Antibody substitutions against a HicA toxin

The target is an addiction module toxin of the HicA family.

Target sequence: MPKLKRISGEEAIKRLEKLGFKQIRRRGSHVVLKKQTSEGEIGCVVPLHKELAIGALRGILKQAKLTVEEFSKV

Starting antibody Fv, with the heavy (H:) and light (L:) chains each numbered sequentially: VH: QVQLVQSGAEVKKPGASVKLSCKASGYTFTDYGVNWVRQAPGQGLEWIGRIFPGYGDTSYAQKFQGRATLTADESTSTAYMELSSLRSEDTAVYFCAREGYTVDGFWPDYWGQGTLVTVSS VL: DIQMTQSPSSLSASVGDRVTITCRASQSINIYVNWYQQKPGKAPKLLIYAADKLQSGVPSRFSGSGSGTDFTLTISSLQPEDFATYYCQQEYSEPDTFGQGTKVEIK

Structure prediction before any mutation:
């Protein structure tokens, strides 16, 4: 069972882009990413911290409607 | 619950500096930005700047560039604003506010109670 | 800097009235407008974000609309607790800027 590890915001964004998300907007140290799906648009907000807390990562994945397994494979 | 508790009122003379504090609780301090906004008596709201604690990333309105300095102390969950070369027109209530965000936008969602700074001879 | 111009600067209204406040941006800002209510001696309270989205806990008589440069806050049936000053605020680009405010007074 893959576990979430602490990664940077930049690395989280790279993984989200591989999963079909696109960067839409940046404001300071926060990046908004969105993805079109058949059910509509989904999105998430990623802080550009050098290391994201695991709780912050879980929140990002919940917004993005991703499982830990899906996110960890990329 | 999210709280932002600001330092007490200040009385300053022209030319002095003031350093105001904003202690945050009820959330992870480094996950959100802190805005500083002021309001002169009988006037509207004026954005001063924003800091993202943890990174120290700051931005300022051009009017305050060079006079305002935003800092944060992660260990105490406290944001600070220092304003130098004070003038009478700097008399205002100074607010701190947490930068809320969703995929739809960014906004100050929880506000401190405000700190009155009076600049007079 | 993006200037936000509110209209009117003040208005007098009665309980039950429909109130409309407008805000114009000096350039296109998409939907990135927030609306706040402020009562004397208090911090502003967020009502509307992203032009038309109602903040949690805000009564449904408040609504927002608009995109681009022209935005509107509407109170469908004014209540006694709604007498306050209202501000729009753009969050499209820094510096964040506020409109000059609209004071809603009892007639």
């Amino acid at each position: 069972m893959p576990k979430l590890k602490r990664i940077s915001g930049e690395e989280a964004i790279k993984r989200l882009e591989k999963l079909g998300f696109k960067q839409i907007r940046r404001r300071g140290s926060h990046v908004v990413l969105k993805k079109q799906t058949s059910e509509g648009e989904i999105g998430c907000v990623v802080p550009l911290h050098k290391e994201l807390a695991i709780g912050a990562l879980r929140g990002i994945l919940k917004q993005a409607k991703l499982t830990v397994e899906e996110f960890s494979k990329v | 619950q999210v709280q932002l508790v600001q330092s007490g009122a200040e009385v300053k003379k022209p030319g002095a500096s003031v350093k105001l504090s904003c202690k945050a609780s009820g959330y992870t301090f480094t996950d959100y930005g802190v805005n500083w906004v002021r309001q002169a008596p009988g006037q509207g709201l004026e954005w001063i700047g924003r800091i993202f604690p943890g990174y120290g990333d700051t931005s300022y309105a051009q009017k305050f560039q060079g006079r305002a300095t935003l800092t944060a102390d992660e260990s105490t969950s406290t944001a600070y604003m220092e304003l130098s070369s004070l003038r009478s027109e700097d008399t205002a209530v100074y607010f701190c506010a947490r930068e809320g965000y969703t995929v739809d936008g960014f906004w100050p969602d929880y506000w401190g109670q405000g700190t009155l700074v009076t600049v007079s001879s | 800097d993006i200037q936000m111009t509110q209209s009117p600067s003040s208005l007098s209204a009665s309980v039950g009235d429909r109130v409309t406040i407008t805000c114009r941006a000096s350039q296109s800002i998409n939907i990135y407008v927030n609306w706040y209510q402020q009562k004397p001696g208090k911090a502003p309270k967020l009502l509307i974000y992203a032009a038309d989205k109602l903040q949690s806990g805000v009564p449904s008589r408040f609504s927002g609309s608009g995109s681009g440069t022209d935005f509107t806050l509407t109170i469908s049936s004014l209540q006694p607790e709604d007498f306050a000053t209202y501000y729009c605020q753009q969050e499209y680009s820094e510096p964040d800027t506020f409109g000059q405010g609209t004071k809603v007074e009892i007639k």

Every structure here is a prediction, and every statement about binding is inferred from those predictions without any measurement.

The first candidate combines H:E99Y and H:T102K in CDR-H3. H:E99 forms a salt bridge with R27, and H:T102 grazes V45 (residues without a chain prefix are the target's). By the score, the pair is inferior to the starting design, which remains the baseline. The complex cannot be modelled with confidence. Removing an acid and adding a base beside an arginine-rich surface is a plausible cause, though the two effects cannot be separated.

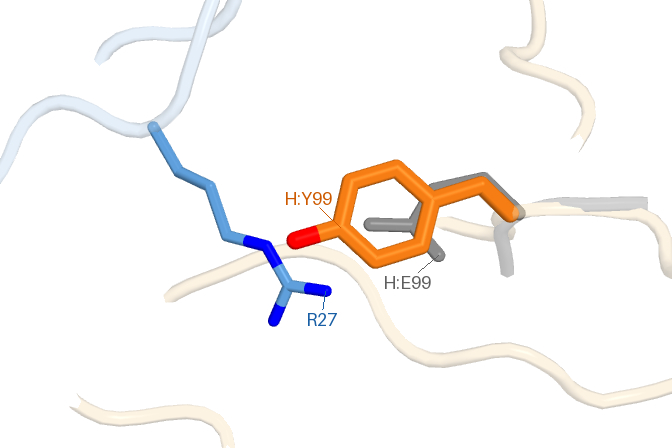
H:E99Y laid onto the starting pose near R27, with the old side chain gray, the new one orange and the target blue. Only one of the repeated predictions is pictured each time, with dashes for its possible hydrogen bonds; the text goes by what most predictions agree on, which may be fewer bonds.

H:Y55V replaces a CDR-H2 tyrosine that lies against S29, L48 and H49 and hydrogen-bonds to the backbone of L48, H49 and K50. This candidate is superior by the score and becomes the baseline. Valine keeps only the S29 contact, but H:D31 gains hydrogen bonds to H30 and H49, and H:F52 reaches R27, while L:Y92 loses a backbone hydrogen bond to R25. Removing the bulky ring may let neighbouring residues settle closer.

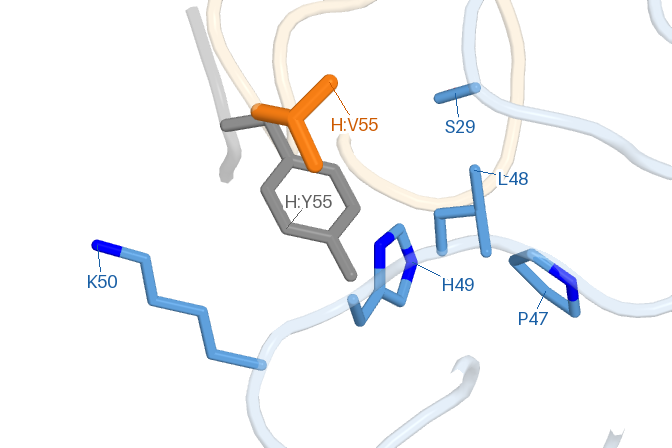
H:Y55V with target residues S29, P47, L48, H49 and K50.

In the light chain, L:Y32F and L:E91Y come together. L:Y32 rests against R25, and L:E91 holds both R25 and R27 through salt bridges and backbone hydrogen bonds. The result is far inferior by the score, with no reliable pose. Losing an acid that serves two arginines is the likelier explanation, but the missing tyrosine hydroxyl could contribute.

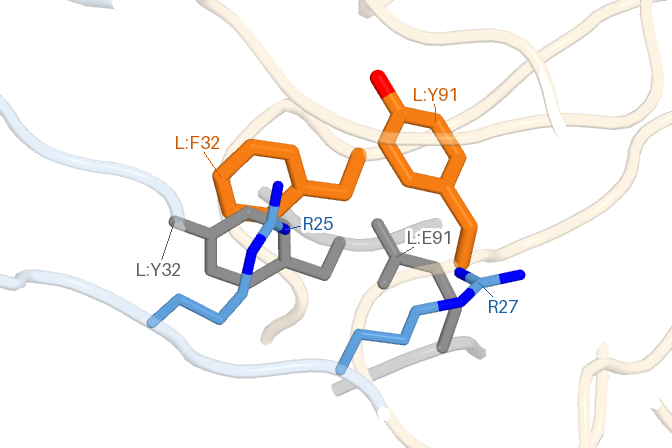
L:E91Y and L:Y32F with R25 and R27.

L:Y32R changes that same CDR-L1 neighbour of R25 on its own. The score is about level, so the baseline stays. The new arginine puts a positive charge close to R25, which might be expected to repel it. Its flexibility may soften the cost, and the ring appears dispensable here.

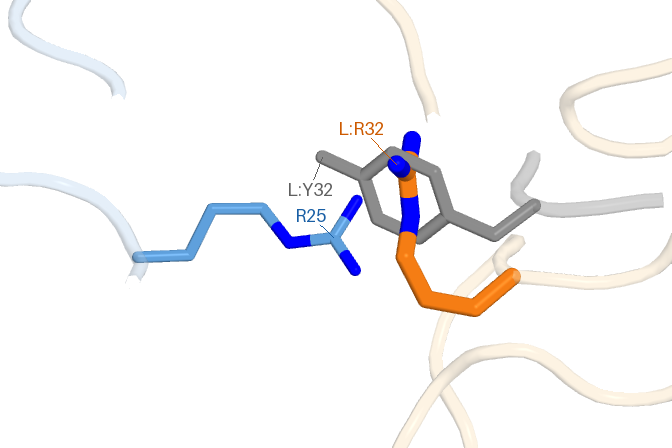
L:Y32R beside R25.

Next come H:D57T in CDR-H2 and L:Y92I in CDR-L3. The aspartate only brushes G28 and S29, as the tyrosine does R25. By the score this candidate is comparable to the baseline, and it is set aside. Threonine has no lasting contact and isoleucine stays at the fringe of R25, so probably little is at stake at either site.

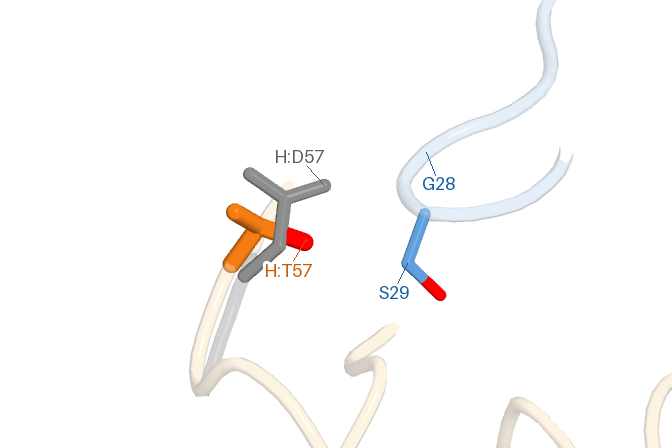
H:D57T near G28 and S29.

H:W107Y alters a CDR-H3 residue with no persistent contact with the target. It proves far superior by the score and is carried forward. Tyrosine makes no steady contact either, so the contacts do not explain the gain. An indirect effect on the loop that presents H:F106 is one possibility.

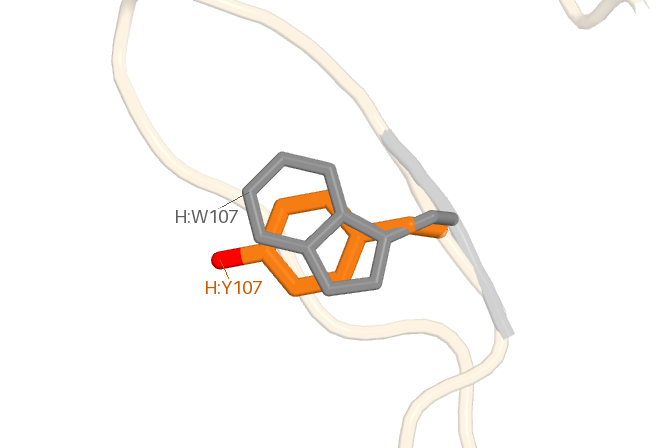
H:W107Y, with no target residue close enough to be drawn.

H:F52Y adds a hydroxyl to a CDR-H2 ring lying along R27, G28, S29 and H30. The score is essentially unchanged, and phenylalanine stays for now. Tyrosine keeps those contacts and adds a hydrogen bond to the backbone of R27. That bond may only repay the cost of taking the polar groups out of water.

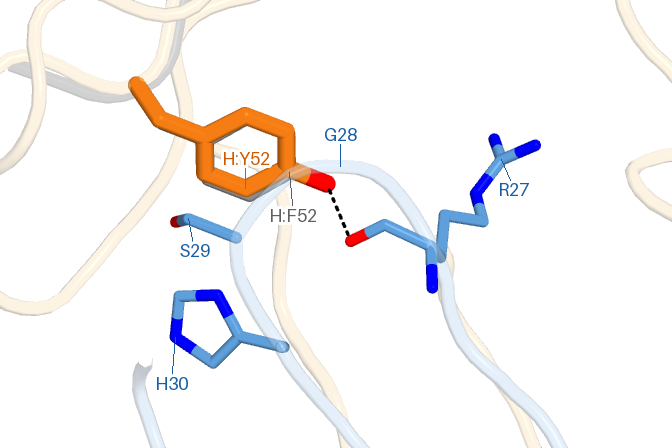
H:F52Y along R27, G28, S29 and H30.

H:F106T substitutes a small polar residue for the CDR-H3 ring that sits against R25, R27, H30 and V32. The score rates it far inferior to the baseline. No dependable pose emerges, which suggests that threonine cannot fill the space across these strand residues.

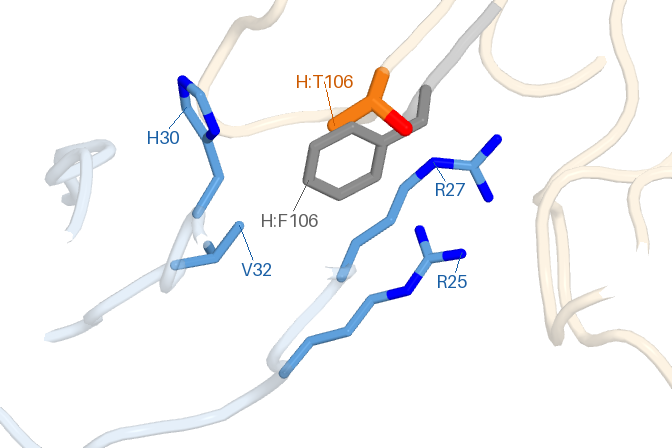
H:F106T with R25, R27, H30 and V32.

H:V55E revisits the position where valine touches only S29. Glutamate is superior by the score, giving a new baseline. It hydrogen-bonds to S29 and to the side chain and backbone of H49, and it restores packing against L48 and H49. A slim, flexible acid seems to reach these polar loop residues without the bulk of the original tyrosine.

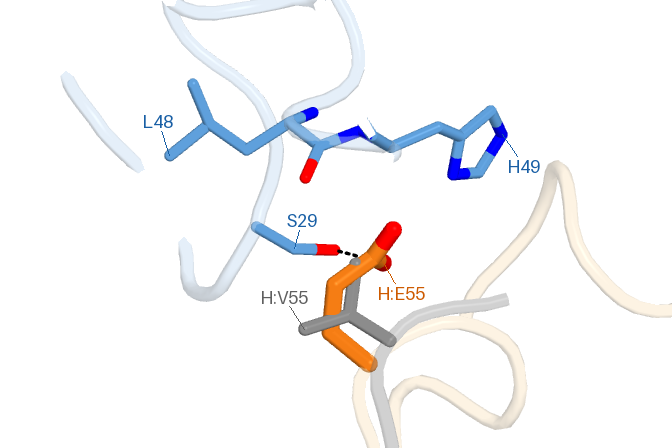
H:V55E with S29, L48 and H49.

H:R50H and L:D96H replace opposite charges around R27. H:R50 places a like charge near it, whereas L:D96 forms a salt bridge. Together they are inferior by the score and are dropped. H:H50 has no steady contact, and L:H96 merely leans on R27. H:E99 gains packing there, but H:E55 loses part of its hold on L48 and H49. The lost salt bridge may outweigh any relief from repulsion, although neither substitution is tested alone.

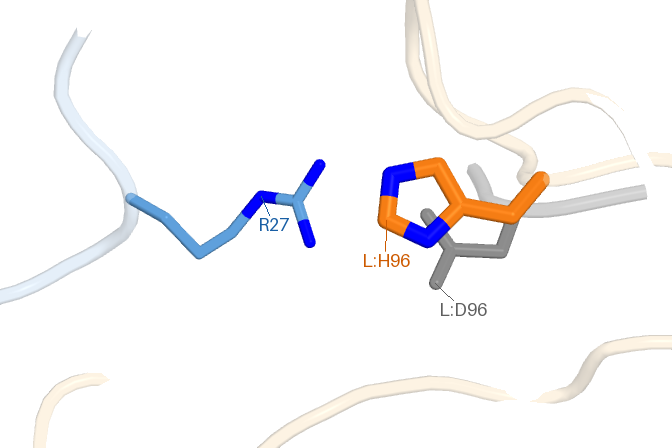
L:D96H beside R27.

Two serines enter with H:F52S and H:V103S. The phenylalanine covers R27 through H30, and the CDR-H3 valine lies against G43 and C44. By the score the combination is superior, and both are kept. H:S52 hydrogen-bonds to the side chain and backbone of S29. H:S103 retains valine's contacts and adds a backbone hydrogen bond to K34. Around R27, H:N35 gains a hydrogen bond and H:E99 gains packing, while L:E91 loses its salt bridge. H:D57 also settles against G28. The smaller residues may allow a closer, more polar fit.

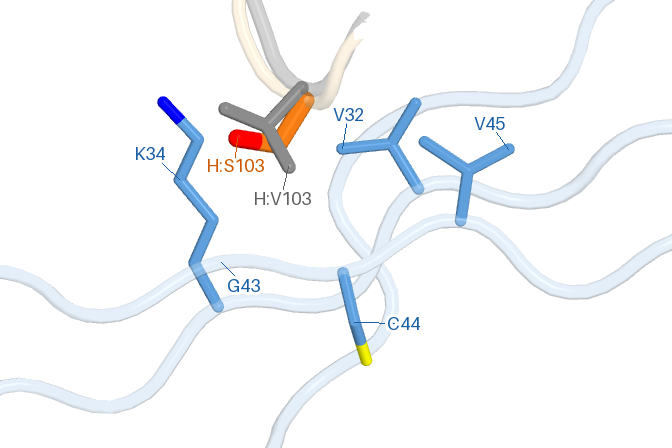
H:V103S with V32, K34, G43, C44 and V45.

H:S52F reverses just one of those substitutions, giving up the serine's hydrogen bonds to S29. The reversal is inferior by the score, so serine stays. The ring again covers R27 through H30 and the L:E91 salt bridge to R27 returns, but the H:N35 hydrogen bond and H:E99 packing disappear. This isolates a benefit of serine at H:52, probably from bonding to S29 while leaving room around R27.

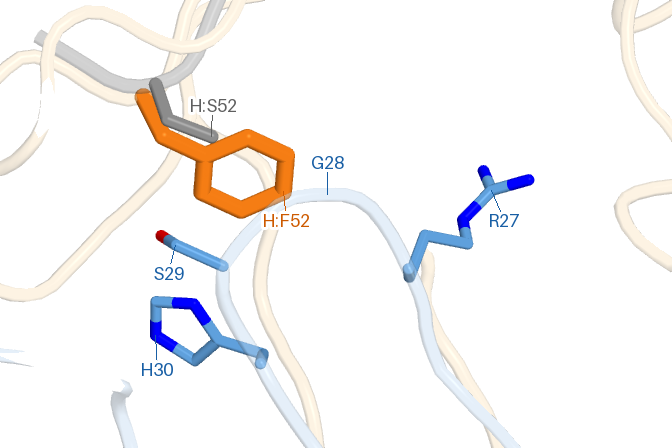
H:S52F with R27, G28, S29 and H30.

H:N35D and H:R50Y change two neighbours of R27. The CDR-H1 asparagine hydrogen-bonds to it, and the arginine lies against it despite their like charges. This candidate falls far below the baseline, inferior enough by the score to be a large loss. Its pose is too uncertain to read. The charge changes look favorable on paper, so crowding by tyrosine or burial of another acid may be responsible.

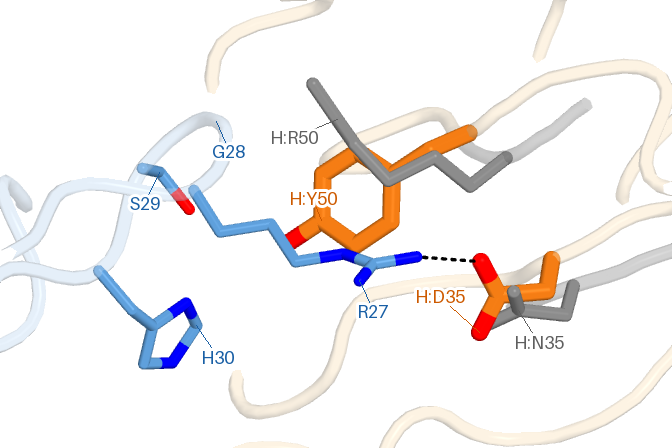
H:R50Y and H:N35D with R27, G28, S29 and H30.

H:F106I puts an aliphatic side chain in place of the ring contacting R25, R27, H30 and V32. Isoleucine is far inferior by the score and is discarded. As with threonine, no trustworthy pose results. Hydrophobicity alone appears insufficient: the site probably needs the reach and flat face of a ring, which suits arginine and histidine neighbours.

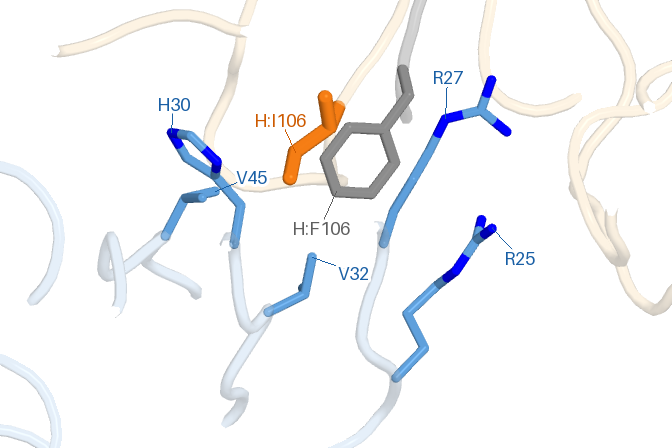
H:F106I with R25, R27, H30, V32 and V45.

H:Y101H exchanges the CDR-H3 tyrosine that rests on H30 and V45. The two designs are on a par by the score, and tyrosine is retained. Histidine keeps both contacts and hydrogen-bonds to H30, suggesting that either polar ring can do the job.

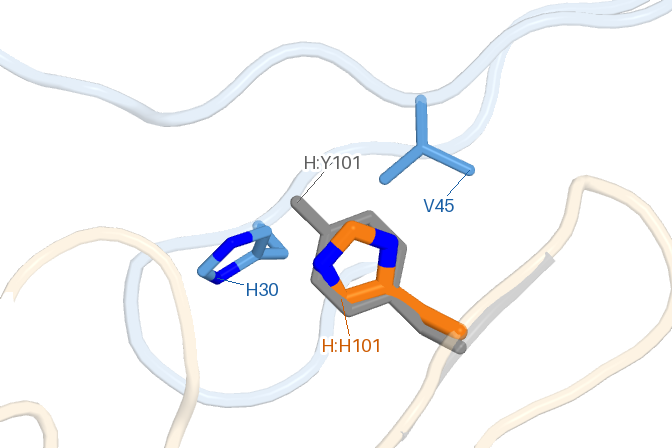
H:Y101H with H30 and V45.

H:P108L in CDR-H3 is paired with L:E94Q in CDR-L3. The proline has no steady target contact, and the glutamate forms a salt bridge with R27 in the current baseline. The score finds the pair superior, and both go forward. Leucine also stays off the target, glutamine only skims R27, and H:F106 loses its contact with R25. These contacts do not account for the improvement. R27 may already have enough acidic partners, or the loop may benefit from losing proline, but neither substitution can take the credit alone.

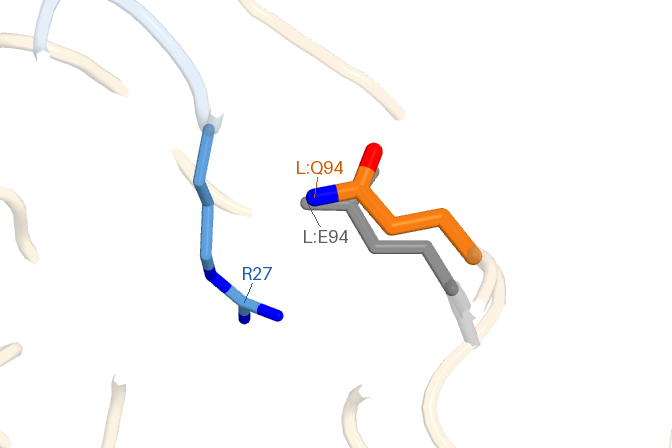
L:E94Q near R27.

H:S103D introduces an acid where serine touches G43 and C44 and makes a backbone hydrogen bond to K34. It ties roughly with the baseline by the score and is not adopted. Aspartate preserves those interactions and adds packing and a salt bridge with K34. H:D104 already pairs with that lysine, so a second acid may offer little.

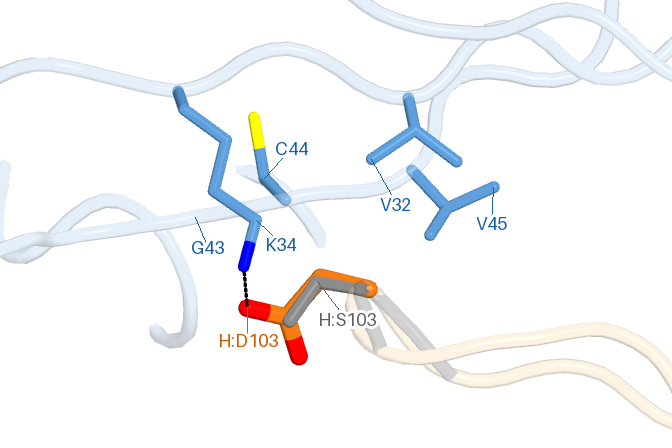
H:S103D with V32, K34, G43, C44 and V45.

H:T30L and H:N35Q both lie in CDR-H1, where the threonine grazes H49 and the asparagine hydrogen-bonds to R27. By the score they make an inferior design, leaving the baseline in place. Leucine remains marginal at H49, and glutamine loses the hydrogen bond. L:E91 regains its bonds to R27, while H:E55 loses contact with L48. The longer amide may fit poorly beside R27, though leucine could share the blame.

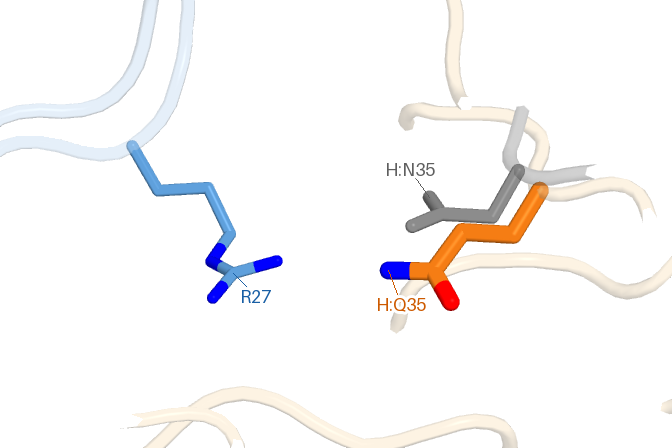
H:N35Q beside R27.

The best design overall carries H:F52S, H:Y55E, H:V103S, H:W107Y, H:P108L and L:E94Q. It is far superior to the starting design by the score, and its interface is predicted with confidence.

Final sequence: VH: QVQLVQSGAEVKKPGASVKLSCKASGYTFTDYGVNWVRQAPGQGLEWIGRISPGEGDTSYAQKFQGRATLTADESTSTAYMELSSLRSEDTAVYFCAREGYTSDGFYLDYWGQGTLVTVSS VL: DIQMTQSPSSLSASVGDRVTITCRASQSINIYVNWYQQKPGKAPKLLIYAADKLQSGVPSRFSGSGSGTDFTLTISSLQPEDFATYYCQQEYSQPDTFGQGTKVEIK

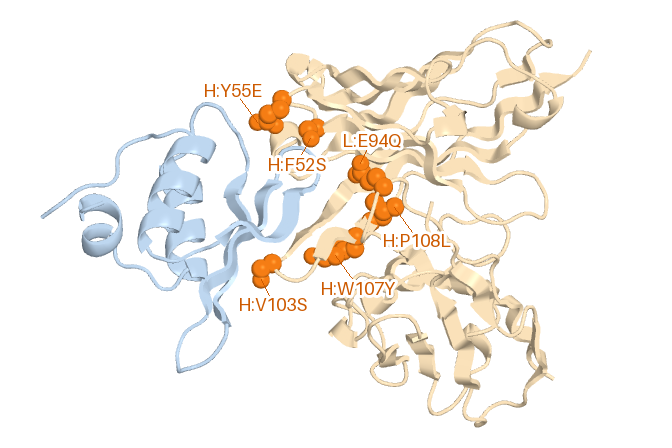
The final complex, with the target pale blue, the binder pale orange and the side chains that differ from the start as orange spheres.

The predictions favor a binder that meets the target's basic strand residues with well-placed acids: H:E99 and L:D96 for R27, L:E91 for R25, and H:D104 for K34. H:N35 adds a hydrogen bond to R27. They also favor phenylalanine at H:106 against R27, H30 and V32, and accept tyrosine or histidine at H:101 against H30 and V45.

Along the target's loops, polar side chains fare best in the models, with serine at H:52 for S29, glutamate at H:55 for S29 and H49, and H:D31 bonding to H30 and H49. Serine or aspartate serves at H:103. Tyrosine is strongly preferred over tryptophan at H:107, despite making no steady contact.

The predictions argue against small or branched replacements for H:F106 and against bulky rings at H:52 and H:55. They also counsel caution with H:N35, H:R50, H:E99, L:E91 and L:D96, since every candidate altering one of them is inferior, although each involves two substitutions. More charge pairing is not automatically favored: an extra salt bridge to K34 brings no predicted gain, and the best design gives up the one between L:E94 and R27.